User: The target is the ribonuclease P protein component from Lactobacillus helveticus.

Target sequence: MRKSYRVKSEKDFQQVFESGNSVANRAFVIYKVEKPENKHFRVGISVGKKVGHTAVARNRLKRYIRAVIDEEKLEIDPQVDFLIITRPYARNFDMVKVRKNLLHALALAHIIEEMPDEVEEN

Starting nanobody, numbered sequentially along the chain: QVQLVESGGALVQPGGSLRLSCAASGFISGILDNRWYRQAPGKEREWVAGIMVDVDLTSYEDSVEGRFTISRDDARNTVYLQMNSLKPEDTAVYYCAAGVDVSLGQPEIYWGQGTQVTVSS

In silico complex, binder last:
Amino acid sequence: MRKSYRVKSEKDFQQVFESGNSVANRAFVIYKVEKPENKHFRVGISVGKKVGHTAVARNRLKRYIRAVIDEEKLEIDPQVDFLIITRPYARNFDMVKVRKNLLHALALAHIIEEMPDEVEEN
Amino acid sequence: QVQLVESGGALVQPGGSLRLSCAASGFISGILDNRWYRQAPGKEREWVAGIMVDVDLTSYEDSVEGRFTISRDDARNTVYLQMNSLKPEDTAVYYCAAGVDVSLGQPEIYWGQGTQVTVSS
């Protein structure tokens, strides 16, 4: 994922917090800010110690999340900045579970169009 | 439902310190994040700091960064705002708020009633 697509620092998250615009499913919380002047979306990914007890486990989940974002980059609303927060339910998710749950959360947030049936519910 | 109760607001001198507390009760397992806002007389309410419950991610408004610290005691379901190097422009009513996952979709925002902080000589 190119650096221009990344929300890079905790300061970059300030406006996401201020908006209060968020959605949640059981595995993810998505904070979103509309950016009408963006040429492309920006995304931040956070995986906490409650979700992965080791740096290896946290980095694996981050890689899975980035892979989903890379797969969907043409479908993602270009005029948003958003933050993906992993919840403890996502601990030890494989790529299949990450994809299904993340796409469901992104659809709830209207960052992508709705996904097919059988997404995991909250 | 979630109830939020702020405490710790006081009159302090410039350069002083103060710690605000926000105790949560009720459906606390649904809390996703905690936030502090403030509203000075004649101004709109502004966001001051935020903390996410499931990750160690904090963020601050530029004018308070380096002086204020938000923290959370998960065991007590209490969030704190440590305010150091206080200035007269920090005078405001401070509100805590929480984003709460009450159902699938958009979290609801719950607010405390506020605590007054006054910084003057």

All structures and binding effects here are computed, not measured. What does Q106F in the binder's CDR3 do?

Expert: Predicted affinity is about the same, so the starting design remains the parent sequence. Q106 only grazes target S22 and V23, whereas the phenylalanine rests against target V23 and L108. Contacts are both gained and lost elsewhere, and the added hydrophobic packing brings no net benefit.

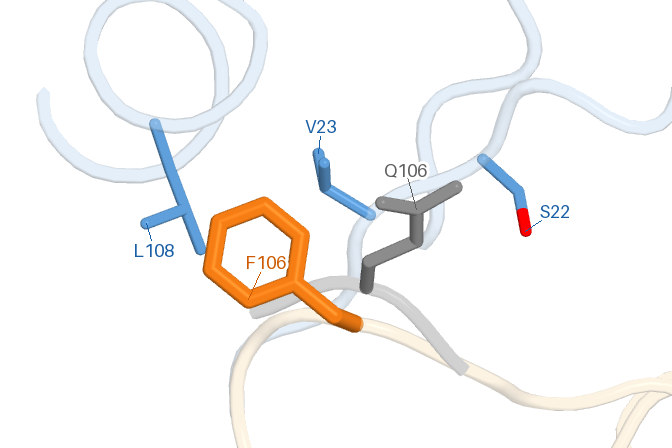
Q106F is shown beside target S22, V23 and L108, with the old side chain gray, the new one orange and target residues blue. Dashes in these pictures mark polar contacts in a single prediction; a bond that most other predictions lack is treated as absent in the text.

User: What about L57T in CDR2?

Expert: It performs on a par with the parent sequence in silico and is not kept. Leucine brushes target F13, S46, L83 and I85, while the smaller threonine settles against F13 alone. Nearby, binder V53 loses its backbone hydrogen bond to target K50, which may offset that closer fit.

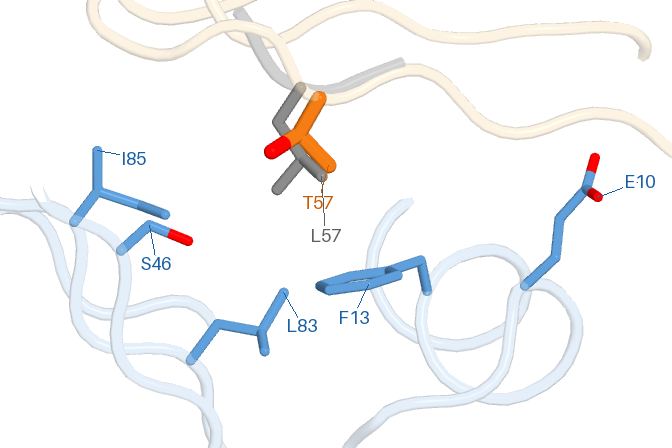
L57T is shown with target E10, F13, S46, L83 and I85.

User: How do D33F, V55T and L57I fare together?

Expert: This variant is predicted to bind far more weakly and is discarded. In the parent sequence, D33 lies against target F17 and hydrogen-bonds to target Y31, V55 sits on target S46, G48 and I85, and L57 makes only light contact. The variant has no reliable docked structure, so its contacts are unknown, and no one substitution can be blamed from this result.

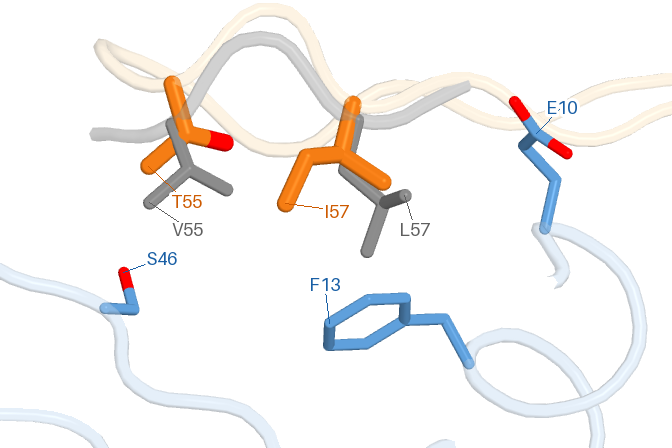
V55T and L57I are shown near target E10, F13 and S46, with the old binder laid onto the new pose.

User: And V53Q in CDR2?

Expert: It is computed to be neutral, so valine stays. The backbone hydrogen bond from V53 to target K50 gives way to glancing contacts with target K50 and I85. Binder D54 and L57 pick up packing against target K50 and L83, respectively, perhaps compensating.

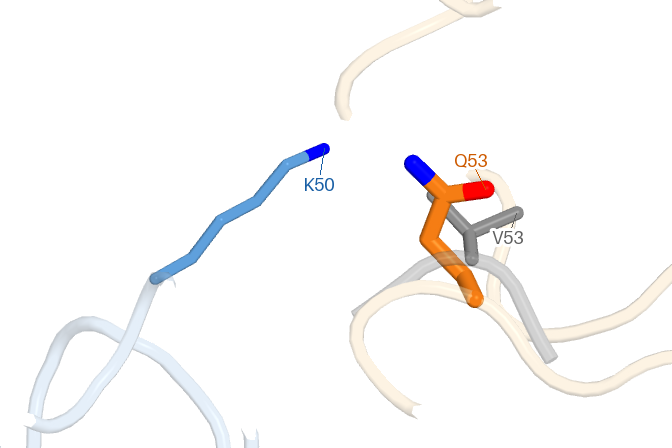
V53Q is shown next to target K50.

User: What happens with D101L in CDR3?

Expert: Predicted affinity is higher, and this variant becomes the parent sequence. The aspartate forms a salt bridge with target R87, which the leucine trades for packing against target A24. A charged group pays to shed water on binding, so a nonpolar contact may be worth more here than the ion pair.

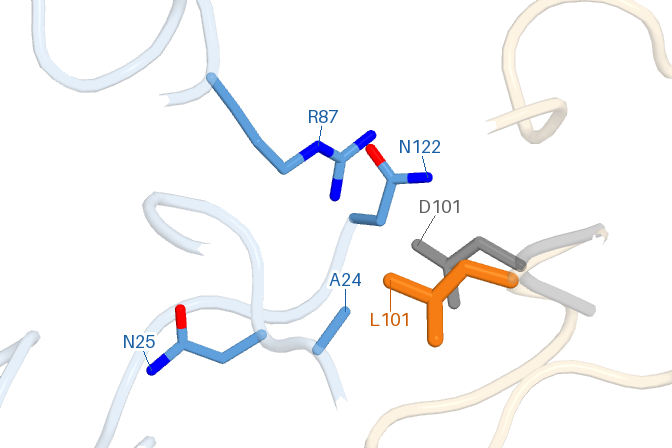
D101L is shown with target A24, N25 and R87.

User: What of M52I and D54A in CDR2, combined with G105S in CDR3?

Expert: The variant slightly outperforms the parent sequence in silico, and all three substitutions carry forward. I52 keeps methionine's contacts with target F17, Y31 and I85, though not L83. A54 gives up aspartate's contact with target P88. S105 preserves the backbone hydrogen bond to target A24 and adds a side chain that reaches target L108. The small gain cannot be assigned to any one of them.

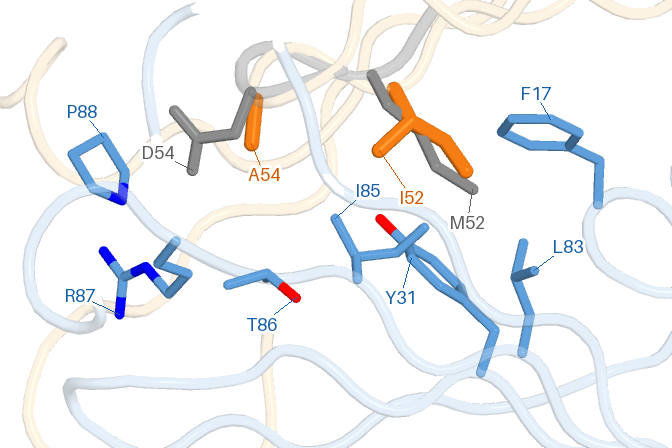
M52I and D54A are shown with target F17, Y31, L83, I85 and P88.

User: How does G99L in CDR3 compare?

Expert: It is predicted to bind more tightly and joins the parent sequence. Glycine has no lasting contact with the target, whereas leucine lies against target Y31. Binder D33 loses its packing on that ring, and binder V53 recovers a backbone hydrogen bond to target K50 that the previous variant lacks. The leucine probably fills unused space beside the aromatic ring.

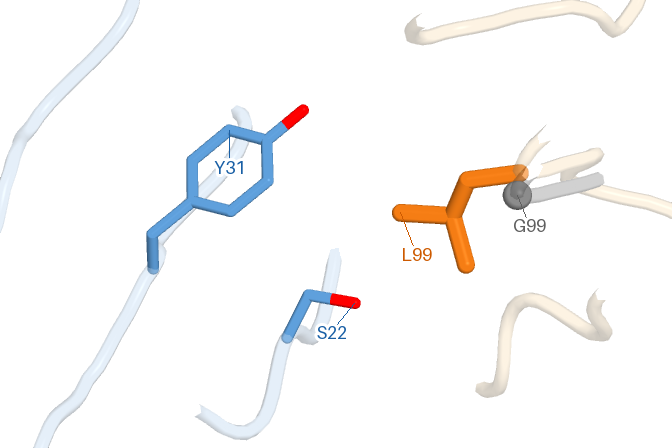
G99L is shown beside target S22 and Y31.

User: What does S105W do?

Expert: Predicted affinity hardly moves, and serine is retained. Tryptophan keeps the backbone bond to target A24 and the contact with target L108, and extends to target N25 and H104. However, the bond from binder V53 to target K50 and the contact of binder P107 with target S22 disappear, possibly cancelling the extra packing.

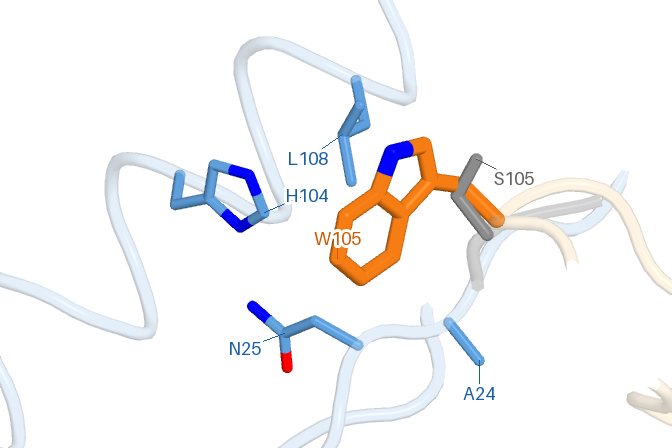
S105W is shown with target A24, N25, H104 and L108.

User: Suppose G50M, V55N and S105Y are made together?

Expert: The combination is computed to be unfavorable and is dropped. M50 presses on target F17, which glycine scarcely reaches, while binder D33, R35 and W47 all lose their packing on that ring. N55 exchanges valine's nonpolar contacts for a hydrogen bond to target S46. Y105 adds contacts with target N25 and H104 and a hydrogen bond to target E121. Crowding around F17 or the loss of valine's packing could be responsible, but neither is isolated.

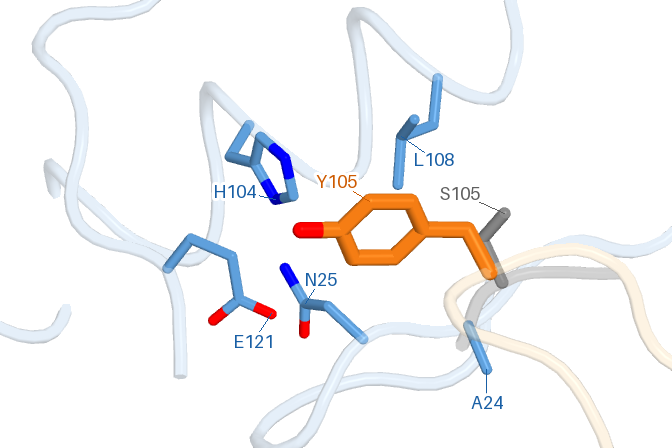
S105Y is shown with target A24, N25, H104, L108 and E121.

User: And L104P in CDR3?

Expert: It is level with the parent sequence by the score, so leucine stays. Both side chains only skim target A24 and N25, and proline also brushes target E121. This position appears to contribute little to the current interface.

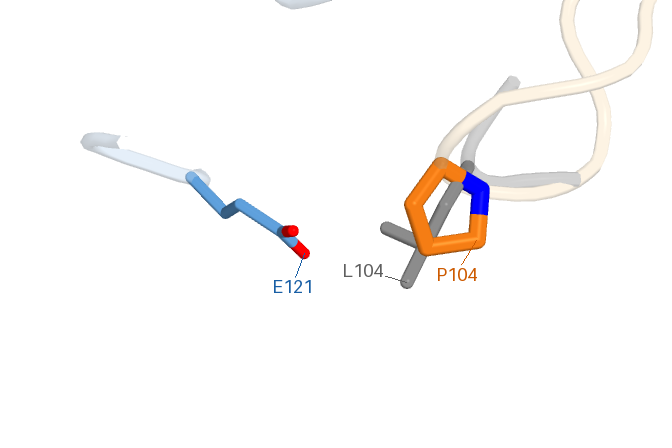
L104P is shown near target E121.

User: What comes of R35I, S59H and S105M, one in each CDR?

Expert: This variant underperforms in silico and is not adopted. It docks in a different arrangement. Binder position 35 moves from target F17 to P88, position 59 from target Q14 and F17 to A24, N25, R26 and R87, and position 105 from target A24 and L108 to K8, S9, E10 and F13. Because the whole binder shifts, these contacts say little about each side chain's fit at its original site.

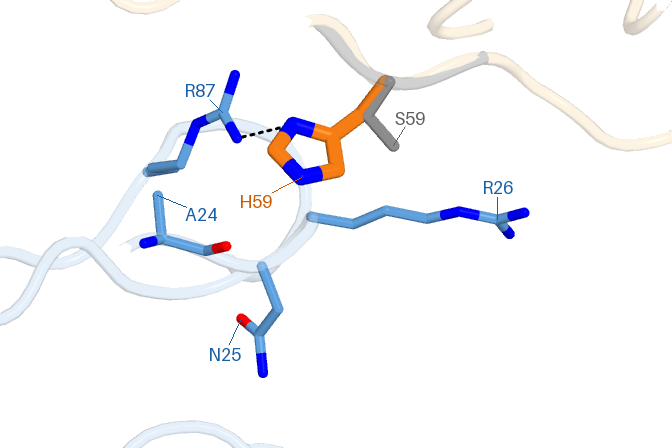
S59H is shown with target A24, N25, R26 and R87, with the old binder laid onto the new pose.

User: What does D33F in CDR1 do on its own?

Expert: Predicted affinity is far lower, so aspartate is kept. D33 touches target F17 and hydrogen-bonds to target Y31, and with phenylalanine the binder cannot be placed with any certainty. The bulky ring cannot make that bond and may not fit the space. This substitution could also account for the earlier result with D33F, V55T and L57I.

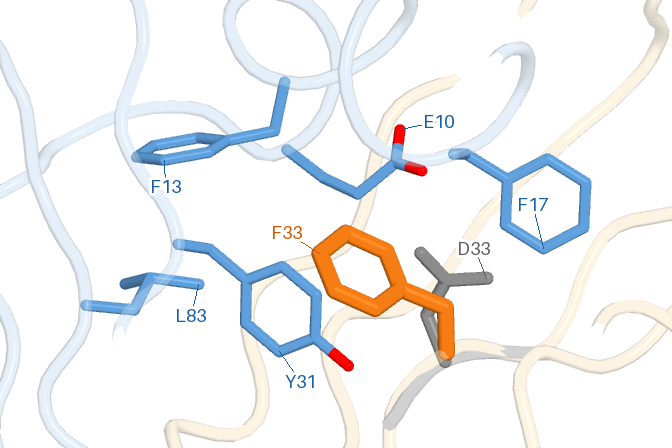
D33F is shown with target F13, F17, Y31 and L83, with the old binder laid onto the new pose.

User: How about G50M, I52W and P107N?

Expert: The variant is far inferior by the score and is set aside. In the parent sequence, G50 lies just within reach of target F17, I52 nestles among target F17, Y31 and I85, and P107 rests on target S22 and V23. No trustworthy complex emerges for the variant. Two larger side chains near F17 may overfill the site, though losing the proline could also matter.

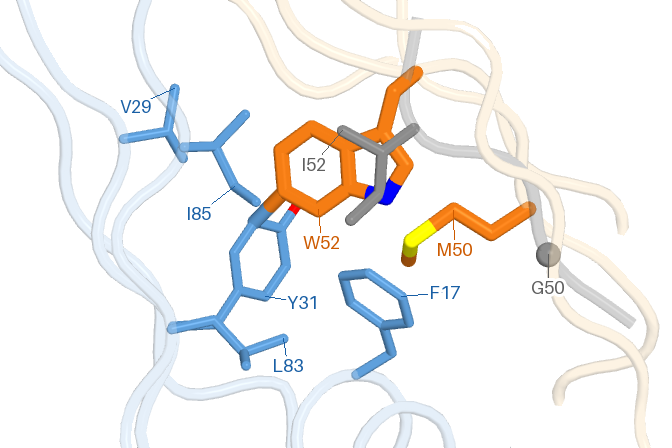
I52W and G50M are shown with target F17, V29, Y31, L83 and I85.

User: What is the result for V55I, L99F and L104P?

Expert: Together they are predicted to bind more weakly, leaving the parent sequence unchanged. I55 holds target S46 and I85 but not G48, F99 meets target S22 instead of Y31, and P104 remains marginal. Also lost are the backbone bond from binder S105 to target A24 and the salt bridge from binder D74 to target K50. Since L104P alone is neutral, a shift of CDR3 by the larger F99 is plausible but unproven.

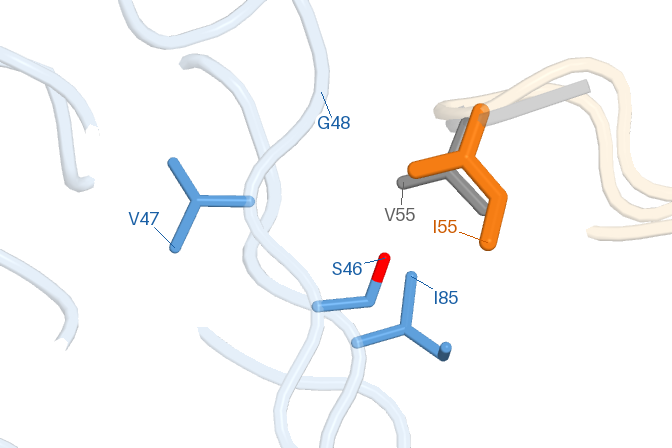
V55I is shown with target S46, V47, G48 and I85.

User: What about L57R in CDR2?

Expert: It is computed to be favorable and enters the parent sequence. Arginine keeps leucine's contact with target F13 and adds a salt bridge to target E10 on the same helix. Binder S59 also gains contacts with both, and binder E65 no longer sits close to the like charge of E10. Threonine also meets F13 without a gain, which suggests that arginine's charge and reach make the difference.

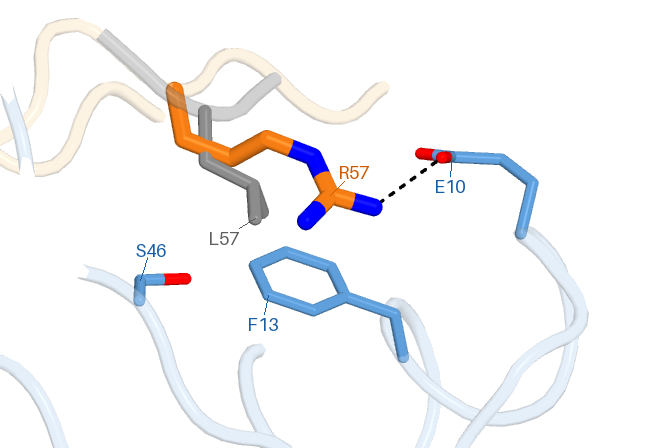
L57R is shown with target E10, F13 and S46.

User: And V55I by itself?

Expert: Predicted affinity is essentially unchanged, and valine stays. Both residues fit against target S46, G48 and I85, so the extra carbon seems to be tolerated without helping. This adds to the suspicion of L99F in the earlier combination, although the parent sequence now differs.

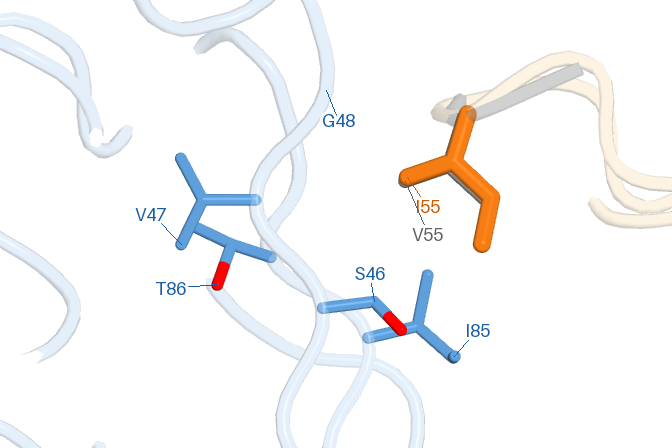
V55I is shown among target S46, V47, G48, I85 and T86.

User: How do T58A in CDR2 and Q106T and P107T in CDR3 fare?

Expert: The variant roughly matches the parent sequence in silico and is not carried forward. Either residue at 58 only grazes target E10, T106 gains a faint contact with target A24, and T107 lies on target V23 and A24 where proline covers S22 and V23. Binder R35 loses its hold on target F17 and E18, perhaps balanced by gains such as a backbone hydrogen bond from binder Y60 to target Q14.

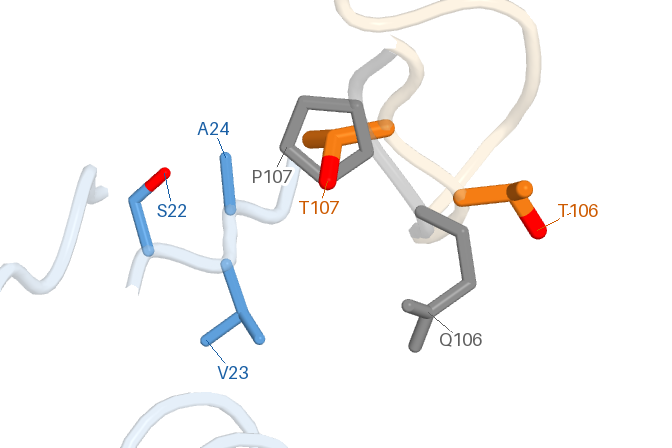
P107T and Q106T are shown with target S22, V23 and A24.

User: What if V55I is combined with T58A and Q106T?

Expert: This variant is predicted to bind about as tightly as the parent sequence, which is retained. I55 reproduces valine's contacts, A58 stays at the fringe of target E10, and T106, like glutamine, has no stable partner. Small gains and losses elsewhere appear to even out.

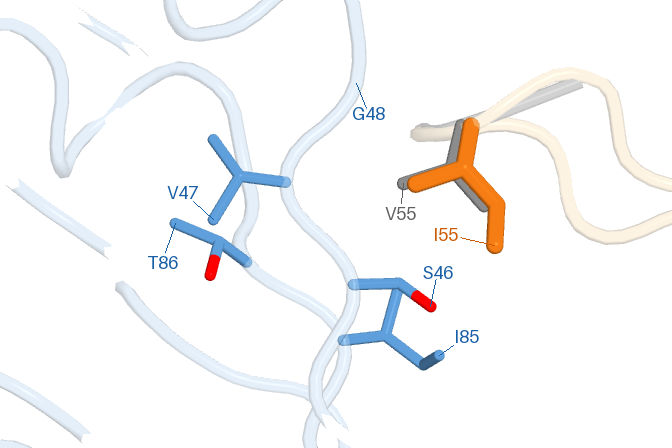
V55I is shown beside target S46, V47, G48, I85 and T86.

User: Which design is best overall, and what does this target want from a binder?

Expert: The best design carries M52I, D54A, L57R, G99L, D101L and G105S. It far outperforms the starting nanobody in silico, and its interface is predicted with confidence.

Final sequence: QVQLVESGGALVQPGGSLRLSCAASGFISGILDNRWYRQAPGKEREWVAGIIVAVDRTSYEDSVEGRFTISRDDARNTVYLQMNSLKPEDTAVYYCAALVLVSLSQPEIYWGQGTQVTVSS

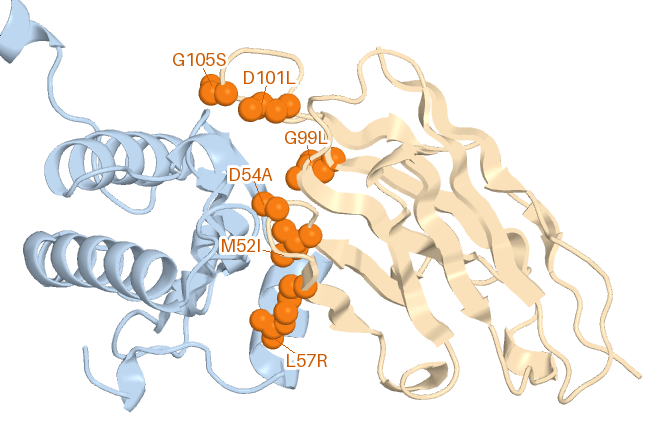
The whole final complex is shown with the target pale blue, the binder pale orange and the side chains that differ from the start as orange spheres.

The predictions favor a binder that covers target F17, Y31 and I85 with modestly sized side chains: aspartate at 33 to hydrogen-bond to Y31, and aliphatic residues at 52, 55 and 99. Binder R35 and W47 also enclose F17. Along the target strand from S22 to N25, they favor leucine over aspartate at binder position 101, with P107 resting on target S22 and V23. At the target helix, they favor arginine at 57, which pairs with E10 while lying against F13. Binder D56 and D74 complement target K50 with salt bridges, though neither position is varied.

The clearest thing to avoid is phenylalanine at 33. Combinations that add bulk at 50, 52 or 99, make 55 polar, or replace R35 and S59 are also disfavored, with the individual causes less certain. Larger rings at 105 and 106 add contacts without raising predicted affinity.